Antibody recognition of an Omegavirus helix-turn-helix protein

The target was the helix-turn-helix DNA binding domain protein of Omegavirus: MSLTDRLAARRQYATLSNNGCATCKWLATRSNQERADIDAWIDAGLSLTPLHEECVAEGLPVGLSAFTGHVRKCHKR

The starting antibody Fv, numbered sequentially along each chain, was: VH: EVQLVESGGGLVQPGGSLRLSCAASGYTISSSIMNWVRQAPGKGLEWVGMILVKSDITRYNQKFKDRFTISVDKSKNTLYLQMNSLRAEDTAVYYCARDTDLDDVLVMAYWGQGTLVTVSS VL: DIQMTQSPSSLSASVGDRVTITCRASKTVFGFLAWYQQKPGKAPKLLIYSASNLHSGVPSRFSGSGSGTDFTLTISSLQPEDFATYYCQQYFGRPWTFGQGTKVEIK

Computed backbone of the complex, before any changes:
Amino acid sequence: MSLTDRLAARRQYATLSNNGCATCKWLATRSNQERADIDAWIDAGLSLTPLHEECVAEGLPVGLSAFTGHVRKCHKR
Amino acid sequence: EVQLVESGGGLVQPGGSLRLSCAASGYTISSSIMNWVRQAPGKGLEWVGMILVKSDITRYNQKFKDRFTISVDKSKNTLYLQMNSLRAEDTAVYYCARDTDLDDVLVMAYWGQGTLVTVSS
Amino acid sequence: DIQMTQSPSSLSASVGDRVTITCRASKTVFGFLAWYQQKPGKAPKLLIYSASNLHSGVPSRFSGSGSGTDFTLTISSLQPEDFATYYCQQYFGRPWTFGQGTKVEIK
Repeated sequence: MSLTDRLAARRQYATLSNNGCATCKWLATRSNQERADIDAWIDAGLSLTPLHEECVAEGLPVGLSAFTGHVRKCHKR
Repeated sequence: EVQLVESGGGLVQPGGSLRLSCAASGYTISSSIMNWVRQAPGKGLEWVGMILVKSDITRYNQKFKDRFTISVDKSKNTLYLQMNSLRAEDTAVYYCARDTDLDDVLVMAYWGQGTLVTVSS
Repeated sequence: DIQMTQSPSSLSASVGDRVTITCRASKTVFGFLAWYQQKPGKAPKLLIYSASNLHSGVPSRFSGSGSGTDFTLTISSLQPEDFATYYCQQYFGRPWTFGQGTKVEIK
């Protein structure tokens, strides 16, 4: 396992907390590619409604309002 | 008042097919997240799958993929479960349930009363 | 799949007893845990969501606690209408999974 892989695993663990954002917790379980695709959608300024629907289909357990709040608070621009 | 009423259960032989219905009232199903959950007699609960009705996206517990299909007729406000190639272990009460946003989490808060499917020769 | 293990599988108790049911997840589900009550011939009824939040209309004698992998449902003073089977359910990882149930019977 490469240093890159080990650091990615450590970073993922370091961002998980019991009192953190629910969407952040769920995103930490997604692959690097899935997170990159989600980030690219948001960075392109596309509507968050269909993005949320696709995430719910993959198991995101939060509603649209909480999801959009996550994007504003936690998504680094 | 939200109500969910399942129907279409009954006795069927192994290898047979059956379509279950879940009629929704008190709300419009078209923007809902709907689930099927089953319970074998004397056993626990098992999630079968879901449909995000607005976008017609379905997801299944992999155990049931390729045998069970979830669909909706929006004009009838009705959810369906098509079950094919039925086996004895599919004998269960089948419930439909609606996800509800409670304090920013999506959880199955409204359930129908279930319909019994018996697979026996 | 995230395995949910409940204990005990059954218990006998008297009206007025304090009842504790535990649920353990095979990996963290954080706070994404629900508790359901089911009476014979009836659908499950949501009691608690997000590990500790009472659903509307649920009596205050019910409480939930825990996070991560270890969760507890407590009934502070058992009432006659509380004799039922109780299930935990995680809704963090797909497929969603339930515990095997805990049957609470009258002593």

All structures and effects on binding described here were computed, and none was measured.

Variant 1. With heavy-chain I33K and V105I in place, predicted binding fell steeply, and the starting design remained the incumbent. Heavy-chain I33 had only grazed target V56, and V105 target P61 and V62. The variant could not be placed reliably on the target, so no particular contact explained the loss.

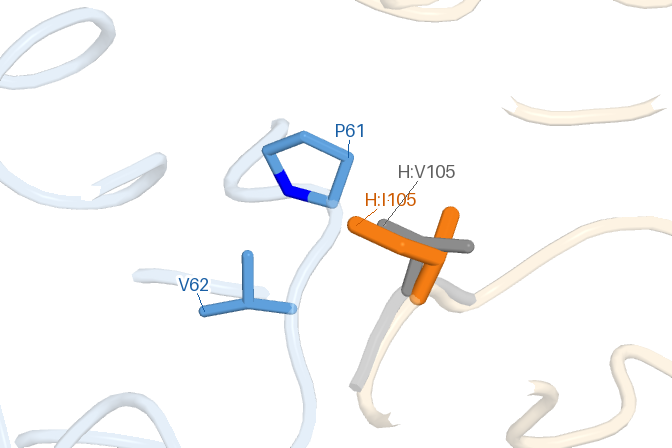
Heavy-chain V105I beside target P61 and V62, with the old side chain gray, the new one orange and target residues blue. Each close-up shows one of several predicted models, with close polar atoms joined by dashes; a bond that most other predictions lack is treated as absent in the text.

Variant 2. Carrying heavy-chain L52I and K54R, the antibody was predicted to bind more readily and became the incumbent. The isoleucine kept leucine's packing against target E53 and V56 and also reached A57. The arginine preserved the salt bridge to target E53, which gained a hydrogen bond from heavy-chain S55. A closer fit along this helix probably helped, although neither mutation was tested alone.

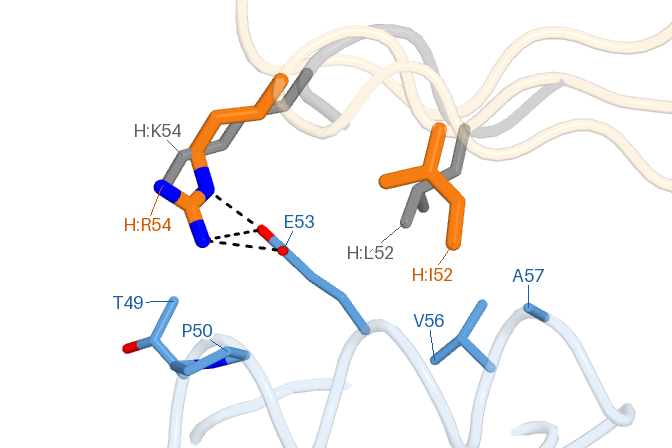
Heavy-chain L52I and K54R beside target E53, V56 and A57.

Variant 3. The heavy-chain I33V and R59Y variant, built from the incumbent, was modelled as much the weaker binder and was dropped. Heavy-chain R59 had rested against target A57 and formed a salt bridge with E58. Tyrosine lacked the charge for that pairing, but no dependable complex emerged, and the two mutations' effects could not be separated.

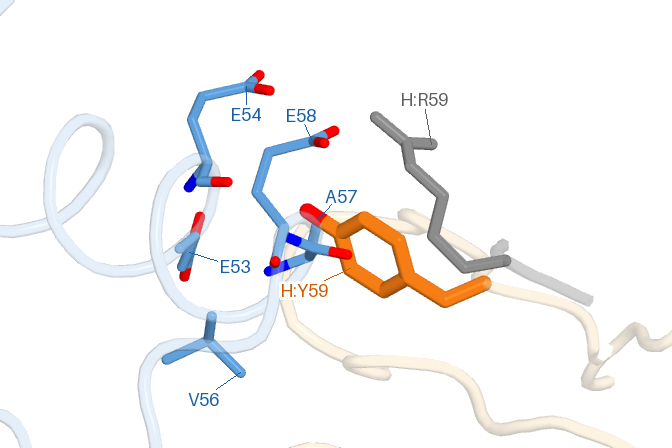
Heavy-chain R59Y, overlaid on the earlier design's pose, near target A57 and E58.

Variant 4. The heavy-chain D104W variant was predicted to engage the target far less strongly than the incumbent and was discarded. The aspartate had packed against target A66 while its backbone hydrogen-bonded to that of G63. No reliable binding geometry was found for the tryptophan variant, perhaps because so close a backbone approach left little room for an indole ring.

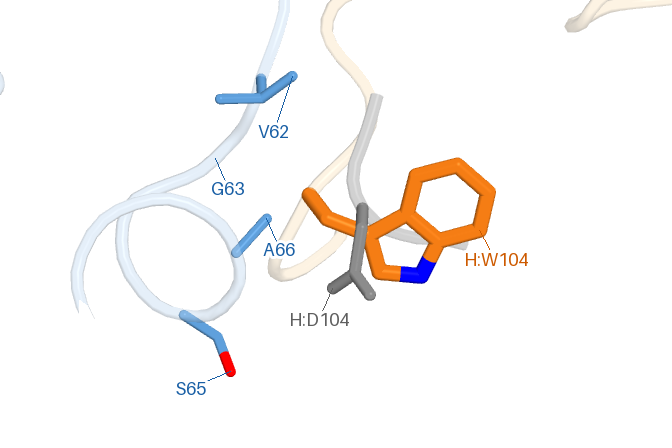
Heavy-chain D104W, overlaid on the earlier design's pose, near target G63, S65 and A66.

Variant 5. When heavy-chain I52M and light-chain F32I were made, computed recognition deteriorated sharply, and neither was kept. The methionine still touched target E53, V56 and A57, but the hydrogen bond from heavy-chain S55 to target E53 disappeared. Light-chain I32 retained target P61 but lost A22, which the larger aromatic ring had reached. Either change could have contributed.

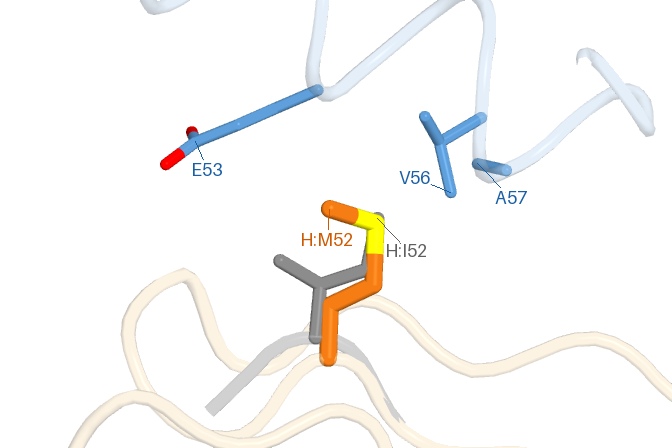
Heavy-chain I52M beside target E53, V56 and A57.

Variant 6. Heavy-chain R59L appeared to leave predicted affinity far lower, and the incumbent stood. No trustworthy arrangement of the complex was obtained. Since leucine could not replace arginine's salt bridge to target E58, this single mutation suggested that the charge pair mattered.

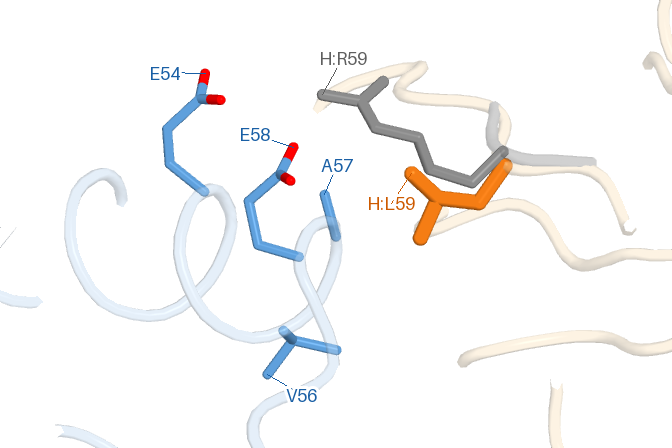
Heavy-chain R59L, overlaid on the earlier design's pose, near target A57 and E58.

Variant 7. With heavy-chain V105I alone in place, modelled binding fell, so valine stayed. Both side chains merely brushed target P61 and V62, and the contacts did not explain the cost of the extra methylene group.

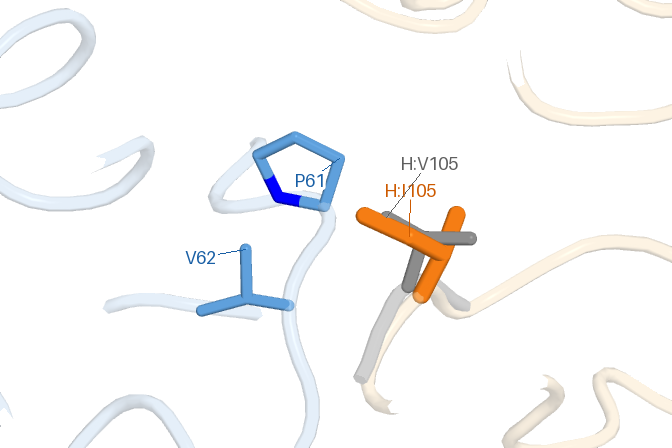
Heavy-chain V105I beside target P61 and V62.

Variant 8. Bearing light-chain G31E, the antibody was expected to bind more readily, and it became the incumbent. The glycine had made no lasting contact with the target, whereas the glutamate formed a salt bridge with target K25. The gain probably came from giving a charge partner to a lysine against which light-chain F30 and F92 already packed.

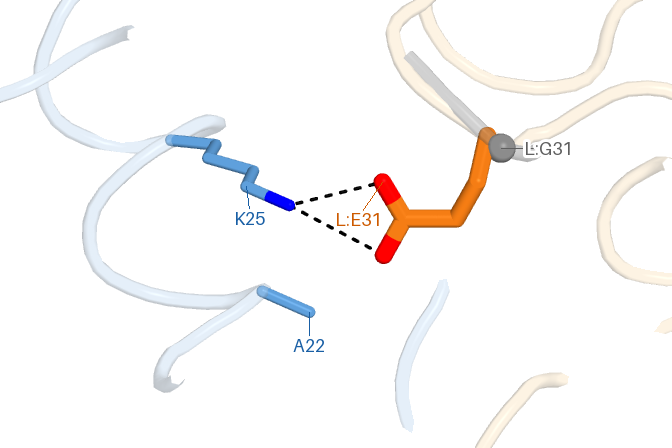
Light-chain G31E beside target A22 and K25.

Variant 9. Built from the new incumbent, the light-chain F32L and R94K variant was by far the weaker binder in prediction and was set aside. The leucine held target P61 but missed A22. The arginine had hydrogen-bonded to the backbone of target V56 and A57 and lain against G59; lysine, lacking the broad guanidinium group, kept only the V56 bond. Light-chain Y91 also lost its packing against target P61, and heavy-chain D104 its backbone bond to target G63, suggesting a wider loosening.

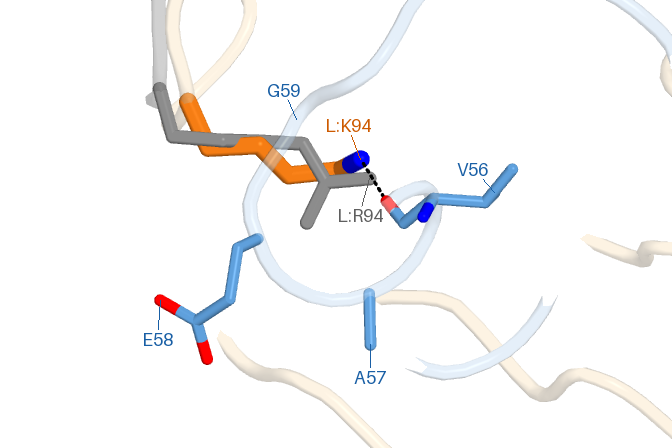
Light-chain R94K beside target V56, A57, E58 and G59.

Variant 10. The light-chain F32L and Y91D variant engaged the target far less strongly than the incumbent in the model and was not retained. The leucine again lost target A22, the aspartate scarcely reached target P61, and the backbone bond between heavy-chain D104 and target G63 vanished. Aromatic rings commonly pack well against proline, so removing both plausibly weakened the hold on this loop.

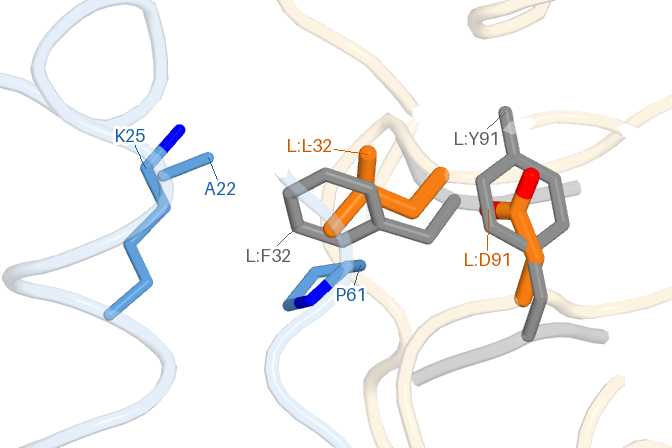
Light-chain F32L and Y91D beside target A22, K25 and P61.

Variant 11. When heavy-chain D101S was made, predicted recognition continued essentially unaltered, and the incumbent was kept. The aspartate had only skimmed target G63, and the serine made no persistent contact, consistent with a peripheral position.

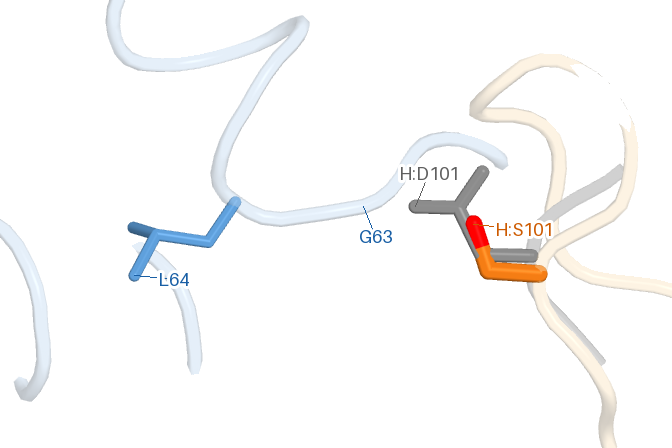
Heavy-chain D101S near target G63 and L64.

Variant 12. Light-chain F92W seemed to leave computed affinity about where it was, and it was not adopted. The tryptophan kept phenylalanine's contacts with target K25 and W26 but exchanged T29 for P61, while heavy-chain I57 came to rest against target E53. The site apparently accommodated either aromatic ring.

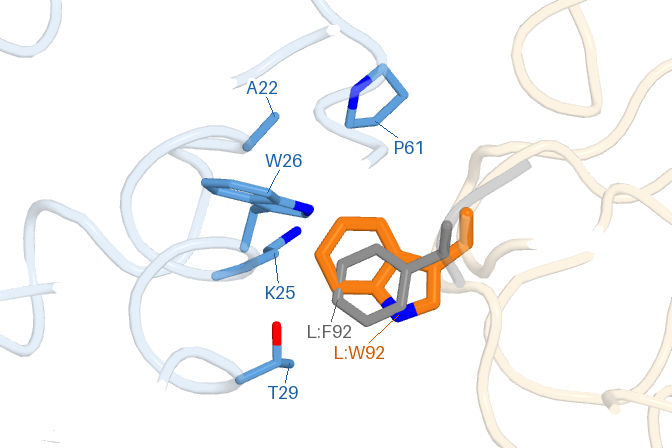
Light-chain F92W beside target K25, W26, T29 and P61.

Variant 13. With heavy-chain R59L in place, this time alongside light-chain E31, predicted binding fell steeply, and arginine stayed. The leucine still packed against target A57, but the salt bridge to E58 was gone. Heavy-chain S55 lost its bond to target E53 and light-chain F92 its contact with target K25, although light-chain F30 gained target T29. Nonpolar packing seemed a poor substitute for the charge pair.

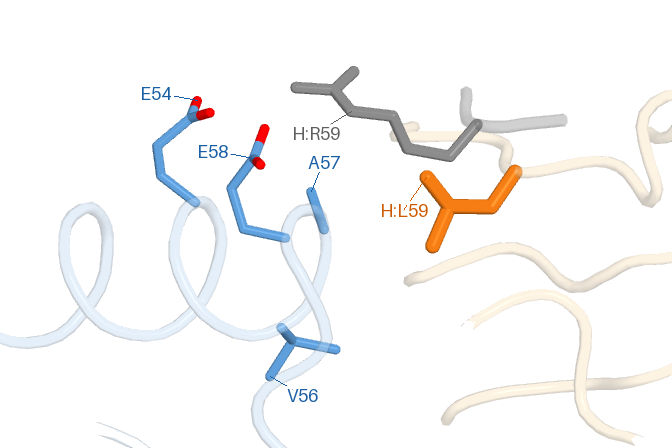
Heavy-chain R59L beside target E54, V56, A57 and E58.

Variant 14. Given heavy-chain I57N and L106M, the antibody was predicted to bind less readily, and the pair was dropped. The asparagine hydrogen-bonded to target E54, which isoleucine had hardly touched. The methionine preserved the backbone bond to target P61 and the packing along P61, V62 and G63, but lost V56. Light-chain F32 gained target V62. Losing the branched leucine's fit against target V56 may have outweighed these additions, although neither mutation was isolated.

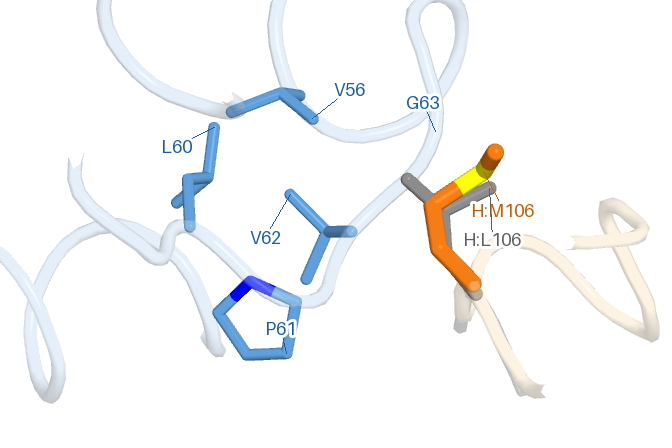
Heavy-chain L106M beside target V56, P61, V62 and G63.

Variant 15. The heavy-chain R54H variant, built from the incumbent, was modelled as neither clearly stronger nor weaker, so arginine remained. A hydrogen bond replaced the salt bridge to target E53, suggesting that a polar partner sufficed here without a full positive charge.

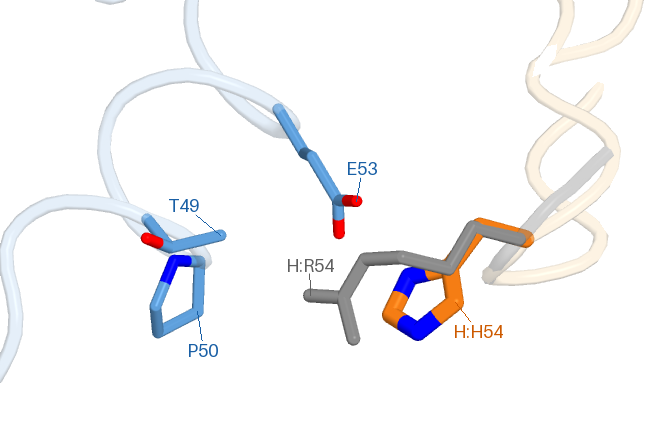
Heavy-chain R54H beside target T49, P50 and E53.

Variant 16. The heavy-chain D104G variant was computed to engage the target more strongly than the incumbent and replaced it. The glycine gave up the packing against target A66 but kept the backbone bond to G63. Taken with the tryptophan result, this suggested that the position worked through its backbone, and that less bulk or more flexibility eased the approach.

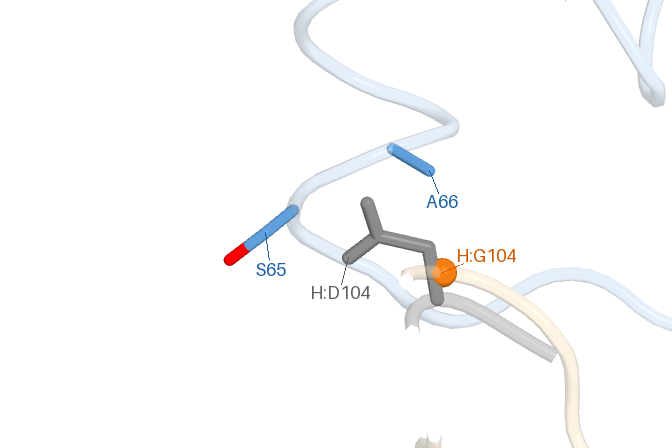
Heavy-chain D104G near target S65 and A66.

The best design overall combined heavy-chain L52I, K54R and D104G with light-chain G31E. Its interface was modelled with confidence, and its predicted binding was far better than that of the start. Its sequence was: VH: EVQLVESGGGLVQPGGSLRLSCAASGYTISSSIMNWVRQAPGKGLEWVGMIIVRSDITRYNQKFKDRFTISVDKSKNTLYLQMNSLRAEDTAVYYCARDTDLDGVLVMAYWGQGTLVTVSS VL: DIQMTQSPSSLSASVGDRVTITCRASKTVFEFLAWYQQKPGKAPKLLIYSASNLHSGVPSRFSGSGSGTDFTLTISSLQPEDFATYYCQQYFGRPWTFGQGTKVEIK

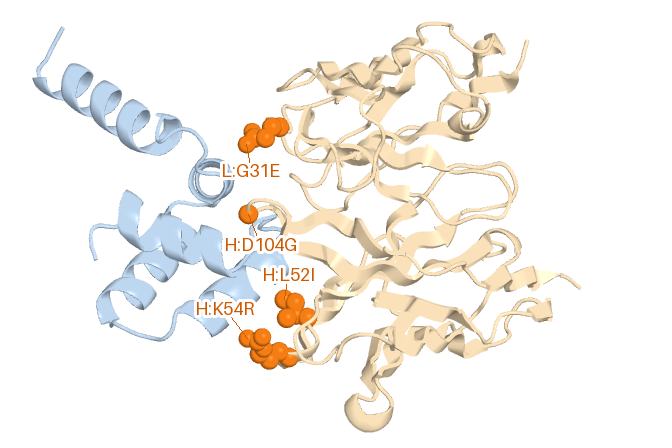
The whole final complex, with the target pale blue, the antibody pale orange and the side chains that differ from the start as orange spheres.

The predictions favored charged or polar partners for the target's charged helical residues: arginine at heavy-chain 59 for target E58, glutamate at light-chain 31 for target K25, and arginine or histidine at heavy-chain 54 for target E53. Isoleucine at heavy-chain 52, introduced together with R54, covered target V56 and A57.

Around the target's P61 loop, the favored designs combined nonpolar packing with backbone hydrogen bonds. They had leucine at heavy-chain 106, valine at 105 and glycine at 104, with aromatic rings at light-chain 32 and 91 and arginine at light-chain 94. Either phenylalanine or tryptophan served at light-chain 92, against target K25 and W26.

Single mutations argued against leucine at heavy-chain 59, tryptophan at 104 and isoleucine at 105. Replacing heavy-chain I33 or L106, or light-chain F32, Y91 or R94, also accompanied weaker predicted binding, but that evidence came only from paired mutations.